Interviewer: What surface does this nanobody cover on its target, a Crp-like helix-turn-helix domain protein from Hyphomicrobiales?

Designer: It covers the end of a helix near the N-terminus, the loop after it, and a helix-and-loop stretch toward the C-terminus. The patch is rich in acidic residues, with arginines and exposed backbone among them. All structures and binding effects here are computed, and none is measured in a laboratory.

Interviewer: The target sequence is: MHIHERLARWLLMSHDRVDGDEIILTHDFIALMLGVRRPSITTGLHLLEGKKLVRSERGRITIRDRRGLEDFAGEAYGKPEEEYSQLFGPQN

The starting nanobody, numbered sequentially like the target, is: QVQLQESGGGLVQAGGSLRLSCAASGRTSILNAMGWFRQAPGKEREFVTAISLYDPSTNYADSVKGRFTISRDNAKNTAYLQMNSLKPEDTAVYYCAGTKSSLLGISSKYRYWGQGTQVTVSS

Predicted starting complex, target first:
């Protein structure tokens, strides 16, 4: 799984948990959670901004195109959730 | 902020039909899908059905397939649940729910909830 798709998944998961479209995070925190160096996060966010999927500001990331971000993440978002549901869902 | 309001619940005989409505208001453009959950006395809340607001995709729990139909009217920001062939086991509080996610059948992705409407199916 590419780091940029993992970043997109992480942003989508965070967006799922908040009201509205703003996620209050730092690049250092995201880098820690993804196990990568901060420049990799900065580069990934610039890529997503260039595609008009997000807006990255000091301490804040805004989701601009949720559906586009899901498309960018591909199987990194949705596939794990569907597999978890099948493995741990109701047993009768 | 999104608000959801259910209507159309009530008492009905087994074998009968009801139609529920859910009107969304506020920042409804953040929603990707709307759906219905239900909770019977003493049971956990369970997924019933959901519909995408942007394409024809739907998802139905096995227990309601063939009996329930979800639909939407995007001009009114409203989702509808047509419930046919009702059984006493369908008795529950029905909740409208909304999600920003395209994952229709994943209950943990539903963040916006109505207050619920009672459906009672008598034998």
């Amino acid at each position: 799984m590419h780091i940029h798709e993992r970043l997109a998944r992480w942003l989508l998961m965070s967006h799922d948990r908040v009201d509205g479209d703003e996620i209050i995070l730092t690049h250092d925190f995201i880098a820690l959670m993804l196990g990568v160096r901060r420049p990799s996060i900065t580069t990934g966010l610039h890529l997503l901004e260039g595609k008009k999927l997000v807006r990255s500001e000091r301490g804040r990331i805004t989701i601009r195109d949720r559906r586009g971000l899901e498309d960018f993440a591909g199987e990194a978002y949705g596939k794990p959730e569907e597999e978890y549901s099948q493995l741990f869902g109701p047993q009768n | 902020q999104v608000q959801l309001q259910e209507s159309g619940g009530g008492l009905v005989q087994a074998g009968g039909s009801l139609r529920l409505s859910c009107a969304a208001s506020g920042r409804t453009s953040i929603l990707n899908a709307m759906g219905w959950f239900r909770q019977a006395p003493g049971k956990e809340r369970e997924f019933v059905t959901a519909i995408s607001l942007y394409d024809p995709s739907t998802n139905y729990a096995d227990s309601v397939k063939g009996r329930f139909t979800i639909s939407r009217d995007n001009a009114k920001n409203t989702a509808y649940l047509q419930m046919n062939s009702l059984k006493p086991e369908d008795t529950a509080v029905y909740y409208c729910a909304g999600t920003k996610s395209s994952l229709l059948g994943i209950s943990s992705k539903y963040r916006y909830w109505g207050q619920g409407t009672q459906v009672t199916v008598s034998s």

How do they meet?

Designer: Mostly through the binder's CDR3. Its Lys100 hydrogen-bonds to the backbone of target His15, Val18 and Gly20, Ser101 bonds to Tyr77, and Ser102 to Glu70. From CDR1, Arg27 reaches target Asp21 and Asn32 reaches Arg67.

Interviewer: The first step is Ser102→Gly/Leu103→Ile/Lys109→Ser in the binder. What happens?

Designer: It is predicted to be neutral, so the start remains the working design. Gly102 keeps only the backbone bond to target Glu70, Ile103 retains Tyr77 but loses Gly78 and Glu81, and Ser109 gives up salt bridges to Asp16 and Glu81. New contacts from binder Ser101 and Ile106 may compensate.

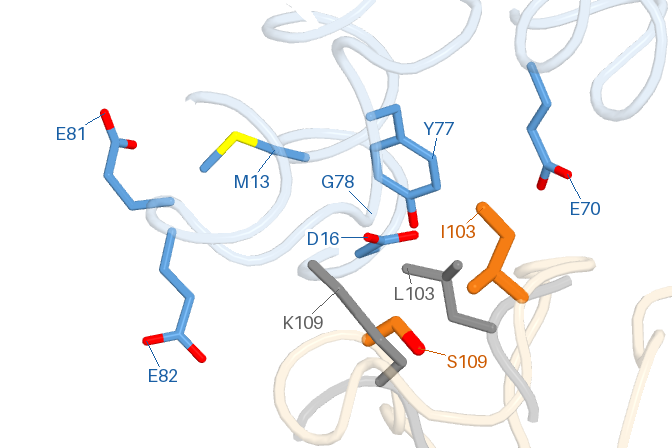
Leu103→Ile and Lys109→Ser near target Asp16, Tyr77 and Glu81, with old side chains gray, new ones orange and target residues blue. Throughout, dashed lines are the polar contacts of just the one model drawn; the description keeps to bonds found in a majority of the models.

Interviewer: What about Ile106→Arg?

Designer: Computed binding goes down, and Ile106 stays. It lies against target Glu81, whereas arginine bonds to the Gly78 backbone and forms no salt bridge. Binder Leu103 also loses Glu81, so the lost packing may outweigh the new bond.

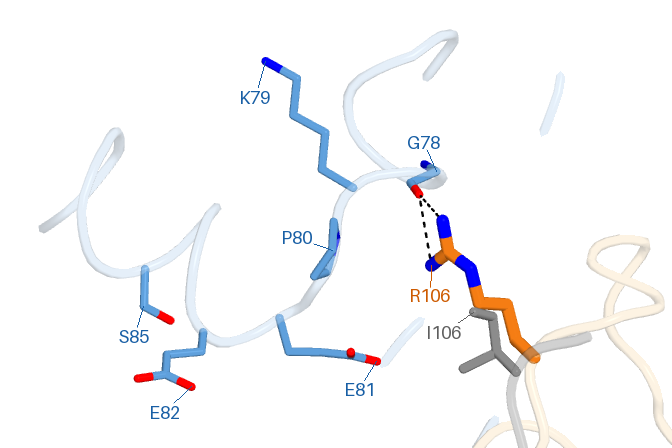
Ile106→Arg beside target Gly78, Glu81 and Glu82.

Interviewer: And Gly105→Thr, also in CDR3?

Designer: That is favored by the calculation and joins the working design. Neither residue touches the target consistently, and the small shifts elsewhere don't explain the gain. Threonine allows fewer backbone shapes than glycine, so it may steady the loop.

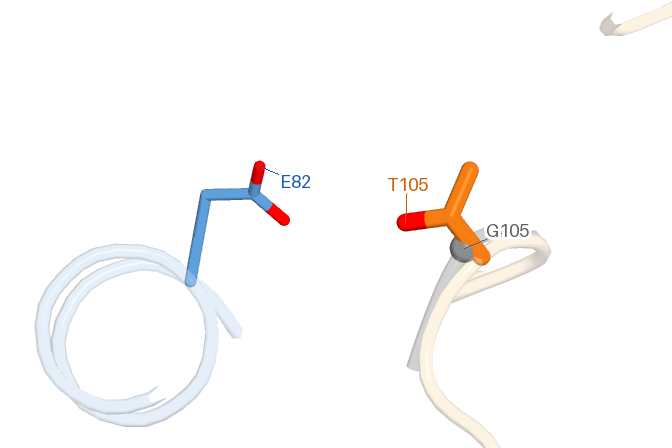
Gly105→Thr with target Glu82.

Interviewer: How does Arg111→Phe fare?

Designer: It is predicted to be beneficial and is carried forward. Arginine bonds to the backbone of target Arg17 and touches Val18 and Asp19. Phenylalanine gives up that bond but rests against all three, suggesting that a flat, nonpolar face suits this stretch.

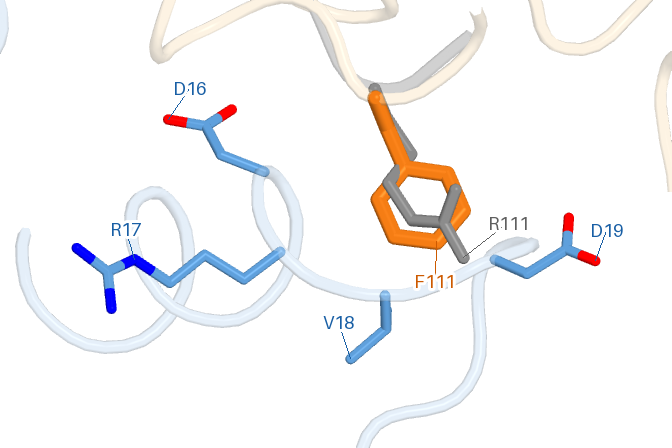
Arg111→Phe against target Arg17, Val18 and Asp19.

Interviewer: What comes of Ser102→Arg/Leu103→Phe/Ser107→Thr?

Designer: Computed binding falls sharply, so the set is dropped. In the working design, Ser102 bonds to target Glu70, Leu103 lies on Tyr77, Gly78 and Glu81, and Ser107 only grazes Asn92. The variant has no reliable placement, so crowding by the larger side chains is only a guess.

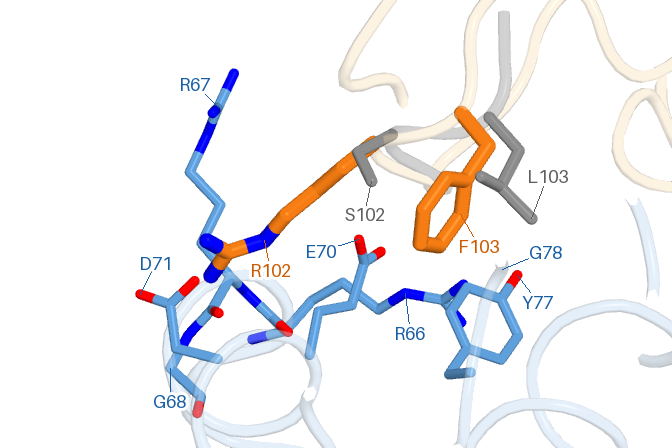
Leu103→Phe and Ser102→Arg, overlaid on the earlier design's pose, near target Glu70, Tyr77 and Gly78.

Interviewer: And Asn32→Trp/Ile106→Asn/Phe111→Tyr?

Designer: The calculation strongly disfavors it, and none of it is kept. It alters the residues that meet target Arg67, Glu81 and the Arg17 to Asp19 stretch all at once. No dependable complex emerges, and no single substitution can be blamed.

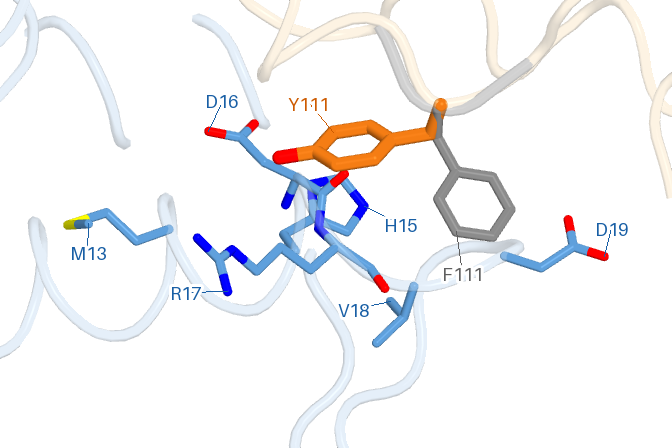
Phe111→Tyr, overlaid on the earlier design's pose, near target Arg17, Val18 and Asp19.

Interviewer: What does Asn32→Ile do alone?

Designer: It is predicted to be strongly deleterious, so Asn32 remains. The asparagine's amide hydrogen-bonds to target Arg67. Isoleucine has no polar group to do so and makes no lasting contact, which plausibly accounts for the drop.

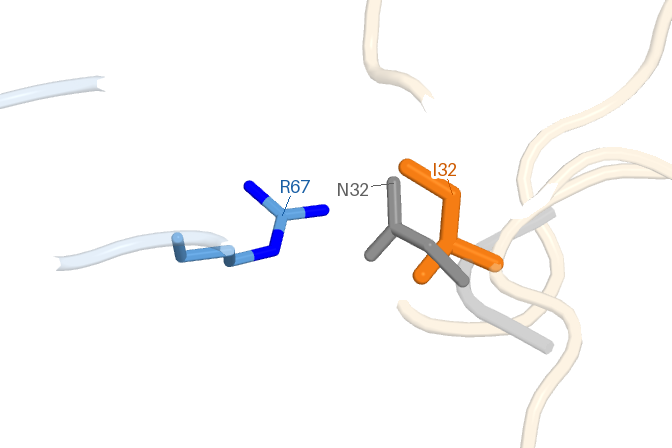
Asn32→Ile beside target Arg67.

Interviewer: And Ser102→Arg by itself?

Designer: Computed binding goes far down, and the working design is unchanged. Arginine replaces serine's side-chain bond to target Glu70 with salt bridges to Glu70 and Asp71, but sits close to the positive Arg67. Binder Arg27 also loses Asp21, and Leu103 loses Gly78 and Glu81. Repulsion and those losses seem to outweigh the new bridges.

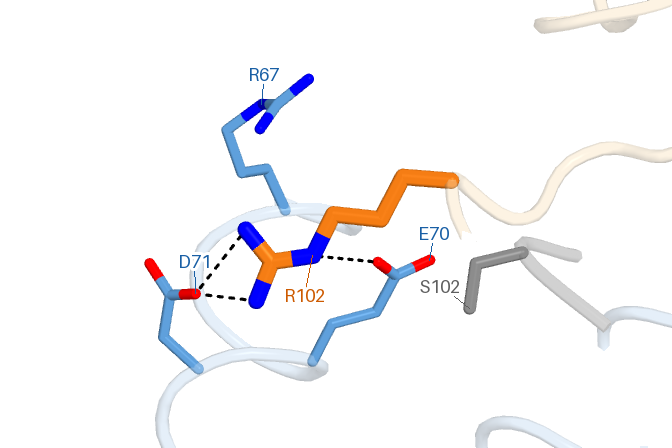
Ser102→Arg among target Arg67, Glu70 and Asp71.

Interviewer: What about Tyr54→Asn/Ser102→Arg/Lys109→Ala?

Designer: This combination is favored, and all three enter the working design. Arg102 now lies along target Glu70 and Tyr77 and bonds to the backbone of Gly74 and Tyr77, clear of Arg67. In CDR2, Asn54 loses the tyrosine's faint touch on Arg67, while Ala109 gives up the salt bridges to Asp16 and Glu81. The companions may let arginine settle differently, but their roles can't be separated.

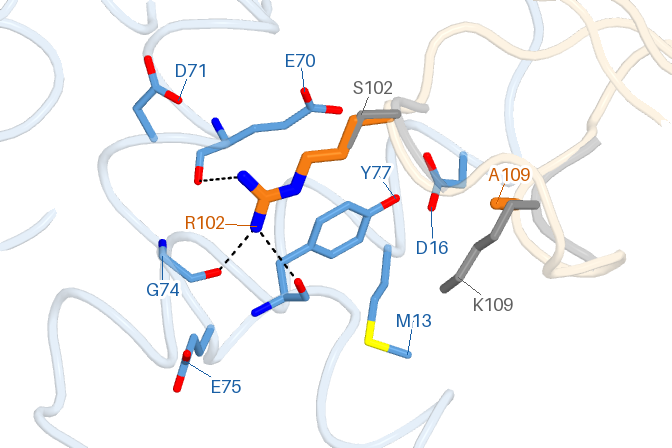
Ser102→Arg and Lys109→Ala near target Asp16, Glu70, Gly74 and Tyr77.

Interviewer: How does Tyr110→Leu turn out?

Designer: It is heavily disfavored and set aside, and the binder can no longer be placed with confidence. Tyr110 only brushes target Asp16, so direct contacts don't explain this. It may support the shape of CDR3.

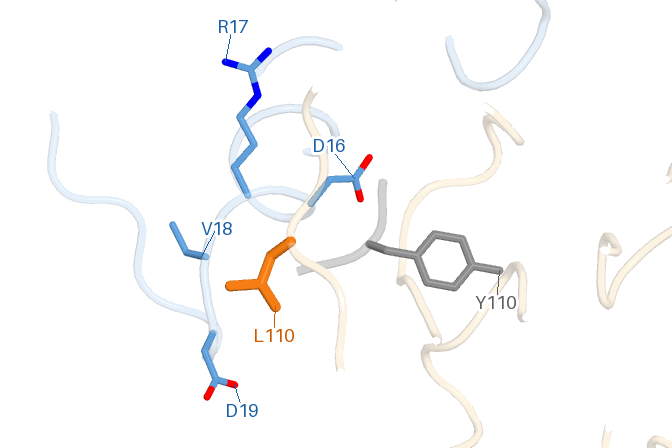
Tyr110→Leu near target Asp16 and Arg17.

Interviewer: And Leu103→Ile on its own?

Designer: Computed binding goes down, so leucine stays. Both side chains rest on target Tyr77 and Gly78. With the same partners, the cause is unclear, though isoleucine branches nearer the backbone and may fit less snugly.

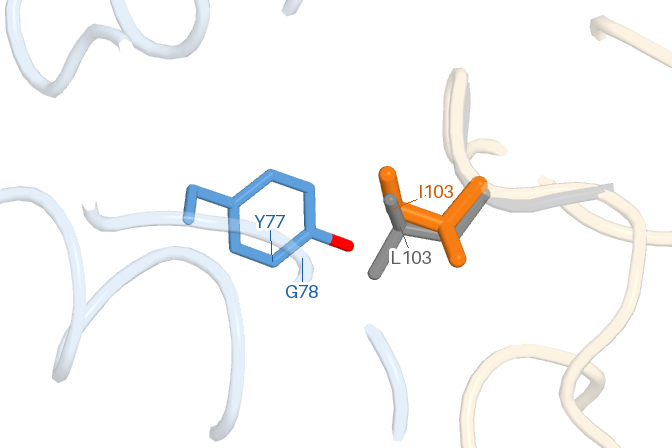
Leu103→Ile against target Tyr77 and Gly78.

Interviewer: What is the result of Arg102→Tyr/Ile106→His/Tyr110→Asn?

Designer: The set is predicted to be highly deleterious and is discarded. It removes the arginine that bonds to target Gly74 and Tyr77, along with residues that skim Glu82 and Asp16. The modelled arrangement is too uncertain to show new contacts or apportion the loss.

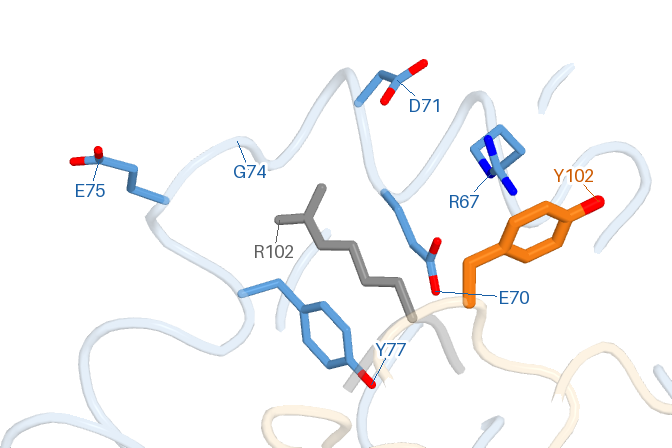
Arg102→Tyr, overlaid on the earlier design's pose, near target Glu70, Gly74 and Tyr77.

Interviewer: What about Phe111→Leu?

Designer: The calculation disfavors it, and Phe111 is retained. Leucine still touches target Arg17, Val18 and Asp19, but binder Ile30 and Tyr112 lose their contacts with Gly20. The ring may help seat those neighbors on the target's loop.

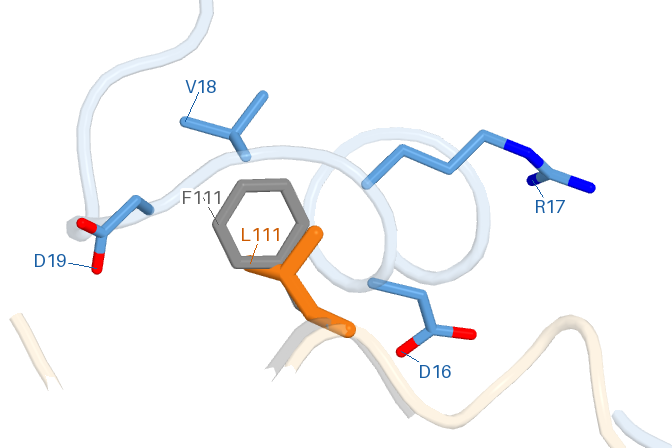
Phe111→Leu against target Arg17, Val18 and Asp19.

Interviewer: And Arg102→Gln?

Designer: It is predicted to be deleterious, so arginine stays. Glutamine hydrogen-bonds to target Glu70 but loses the packing on Tyr77 and the bonds to the Gly74 and Tyr77 backbone. It probably lacks the reach of arginine's guanidinium group.

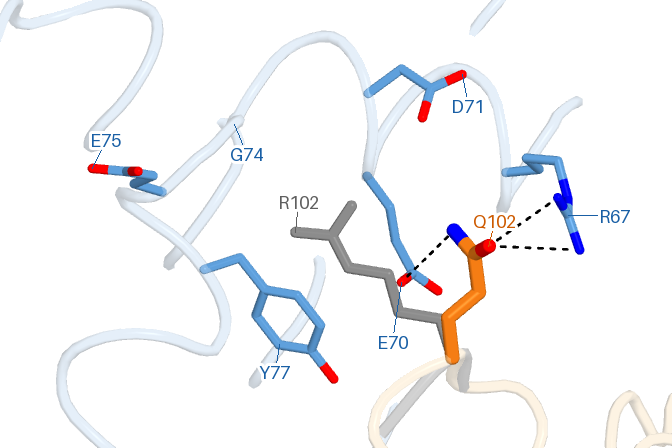
Arg102→Gln near target Glu70, Gly74 and Tyr77.

Interviewer: How does Tyr110→Ser do?

Designer: Computed binding drops steeply, and the substitution is left behind. No trustworthy pose remains. Since tyrosine scarcely meets target Asp16, the likelier loss is its structural role, which a hydroxyl without the ring apparently cannot fill.

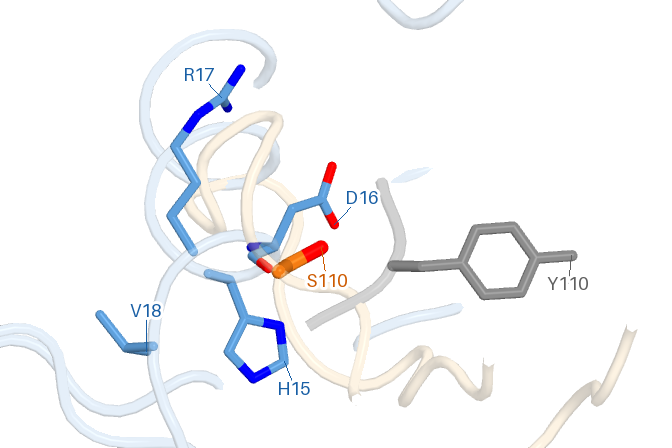
Tyr110→Ser, overlaid on the earlier design's pose, near target Asp16 and Arg17.

Interviewer: What about Leu103→Thr?

Designer: It is strongly disfavored, and Leu103 stays. The shorter, more polar threonine hardly reaches target Tyr77 and Gly78. Binder Arg102 also leaves Gly74 and Tyr77 for salt bridges with Glu70 and Asp71, so leucine may help hold its neighbor in place.

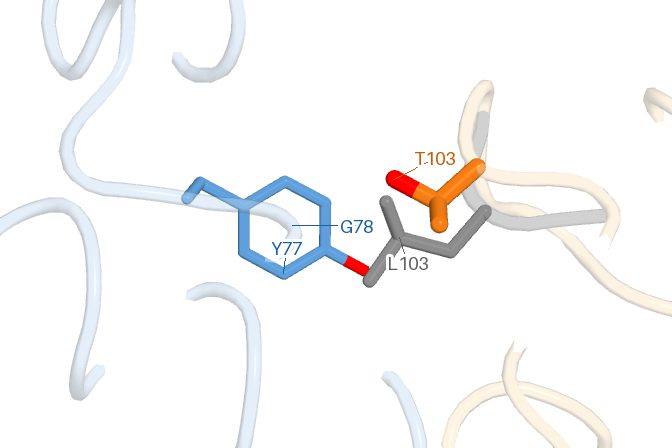
Leu103→Thr beside target Tyr77 and Gly78.

Interviewer: And Tyr110→Phe?

Designer: Computed binding goes down, though less than with leucine or serine, and tyrosine is kept. The light touch on target Asp16 disappears, and binder Ser101 loses its bond to Arg66. Arg102 trades its bonds to Gly74 and Tyr77 for salt bridges to Glu70 and Asp71, near Arg67. Both ring and hydroxyl seem to matter for organizing the loop.

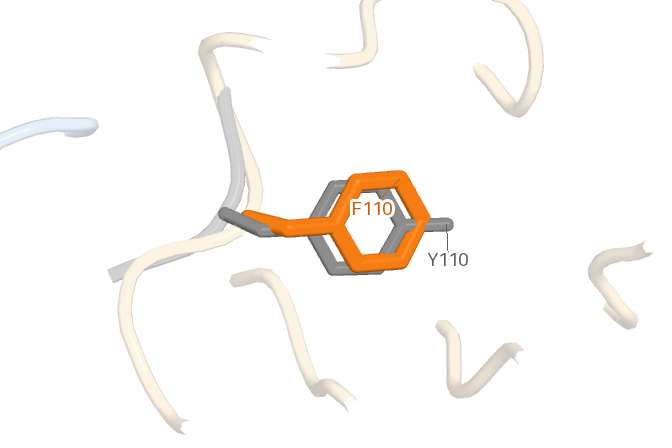
Tyr110→Phe, with no target residue close enough to be drawn.

Interviewer: What does Phe111→Trp give?

Designer: It is predicted to be strongly deleterious and is not adopted. Tryptophan keeps target Arg17 and Val18 but loses Asp19, while binder Ile30 and Tyr112 lose Gly20. The larger ring may not fit the same way.

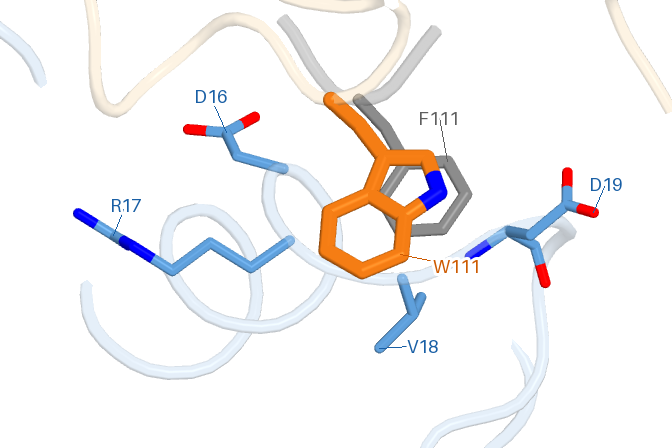
Phe111→Trp near target Arg17, Val18 and Asp19.

Interviewer: And Phe111→Val?

Designer: Computed binding falls a long way, so phenylalanine remains. Valine touches target Arg17 and Val18 but misses Asp19, probably because it is too short to span the stretch.

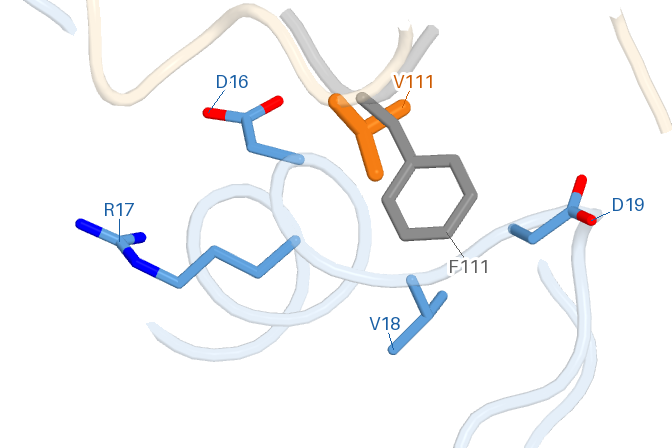
Phe111→Val near target Arg17, Val18 and Asp19.

Interviewer: Which design comes out best overall?

Designer: The one carrying Tyr54→Asn/Ser102→Arg/Gly105→Thr/Lys109→Ala/Arg111→Phe. It is predicted to bind far better than the start, with a confidently modelled interface.

Its sequence is: QVQLQESGGGLVQAGGSLRLSCAASGRTSILNAMGWFRQAPGKEREFVTAISLNDPSTNYADSVKGRFTISRDNAKNTAYLQMNSLKPEDTAVYYCAGTKSRLLTISSAYFYWGQGTQVTVSS

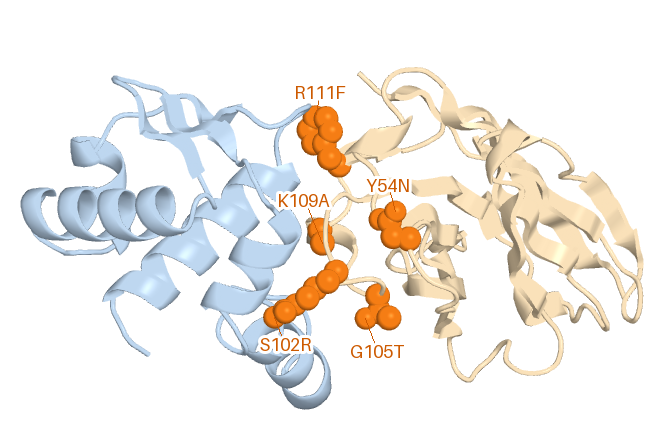
The whole final complex, with the target pale blue, the binder pale orange and side chains that differ from the start as orange spheres.

Interviewer: So what does this target want from a binder?

Designer: The predictions favor a CDR3 that bonds to exposed backbone and packs closely on both parts of the patch. On one side, binder Lys100 bonds to the backbone of target His15, Val18 and Gly20, while Phe111 covers Arg17 to Asp19, Tyr112 bonds to Asp19 and Gly20, and Ile30 rests on Gly20. On the other, Ser101 bonds to target Arg66 and Tyr77, Arg102 reaches the Gly74 and Tyr77 backbone, and Leu103 covers Tyr77 and Gly78.

Position 111 does best with phenylalanine's medium-sized ring, and 103 with leucine's nonpolar reach. The long hydrogen-bond donor at 102 is favored only alongside the substitutions at 54 and 109. Thr105 and Tyr110 are preferred despite little direct contact, and Asn32 is preferred to isoleucine, although its bond to Arg67 is not part of the final interface.

The calculations argue against shrinking or enlarging Phe111, shortening Leu103 or replacing Tyr110. They also discourage adding positive charge just because the patch is acidic: every variant in which Arg102 forms salt bridges to target Glu70 and Asp71, beside Arg67, is disfavored.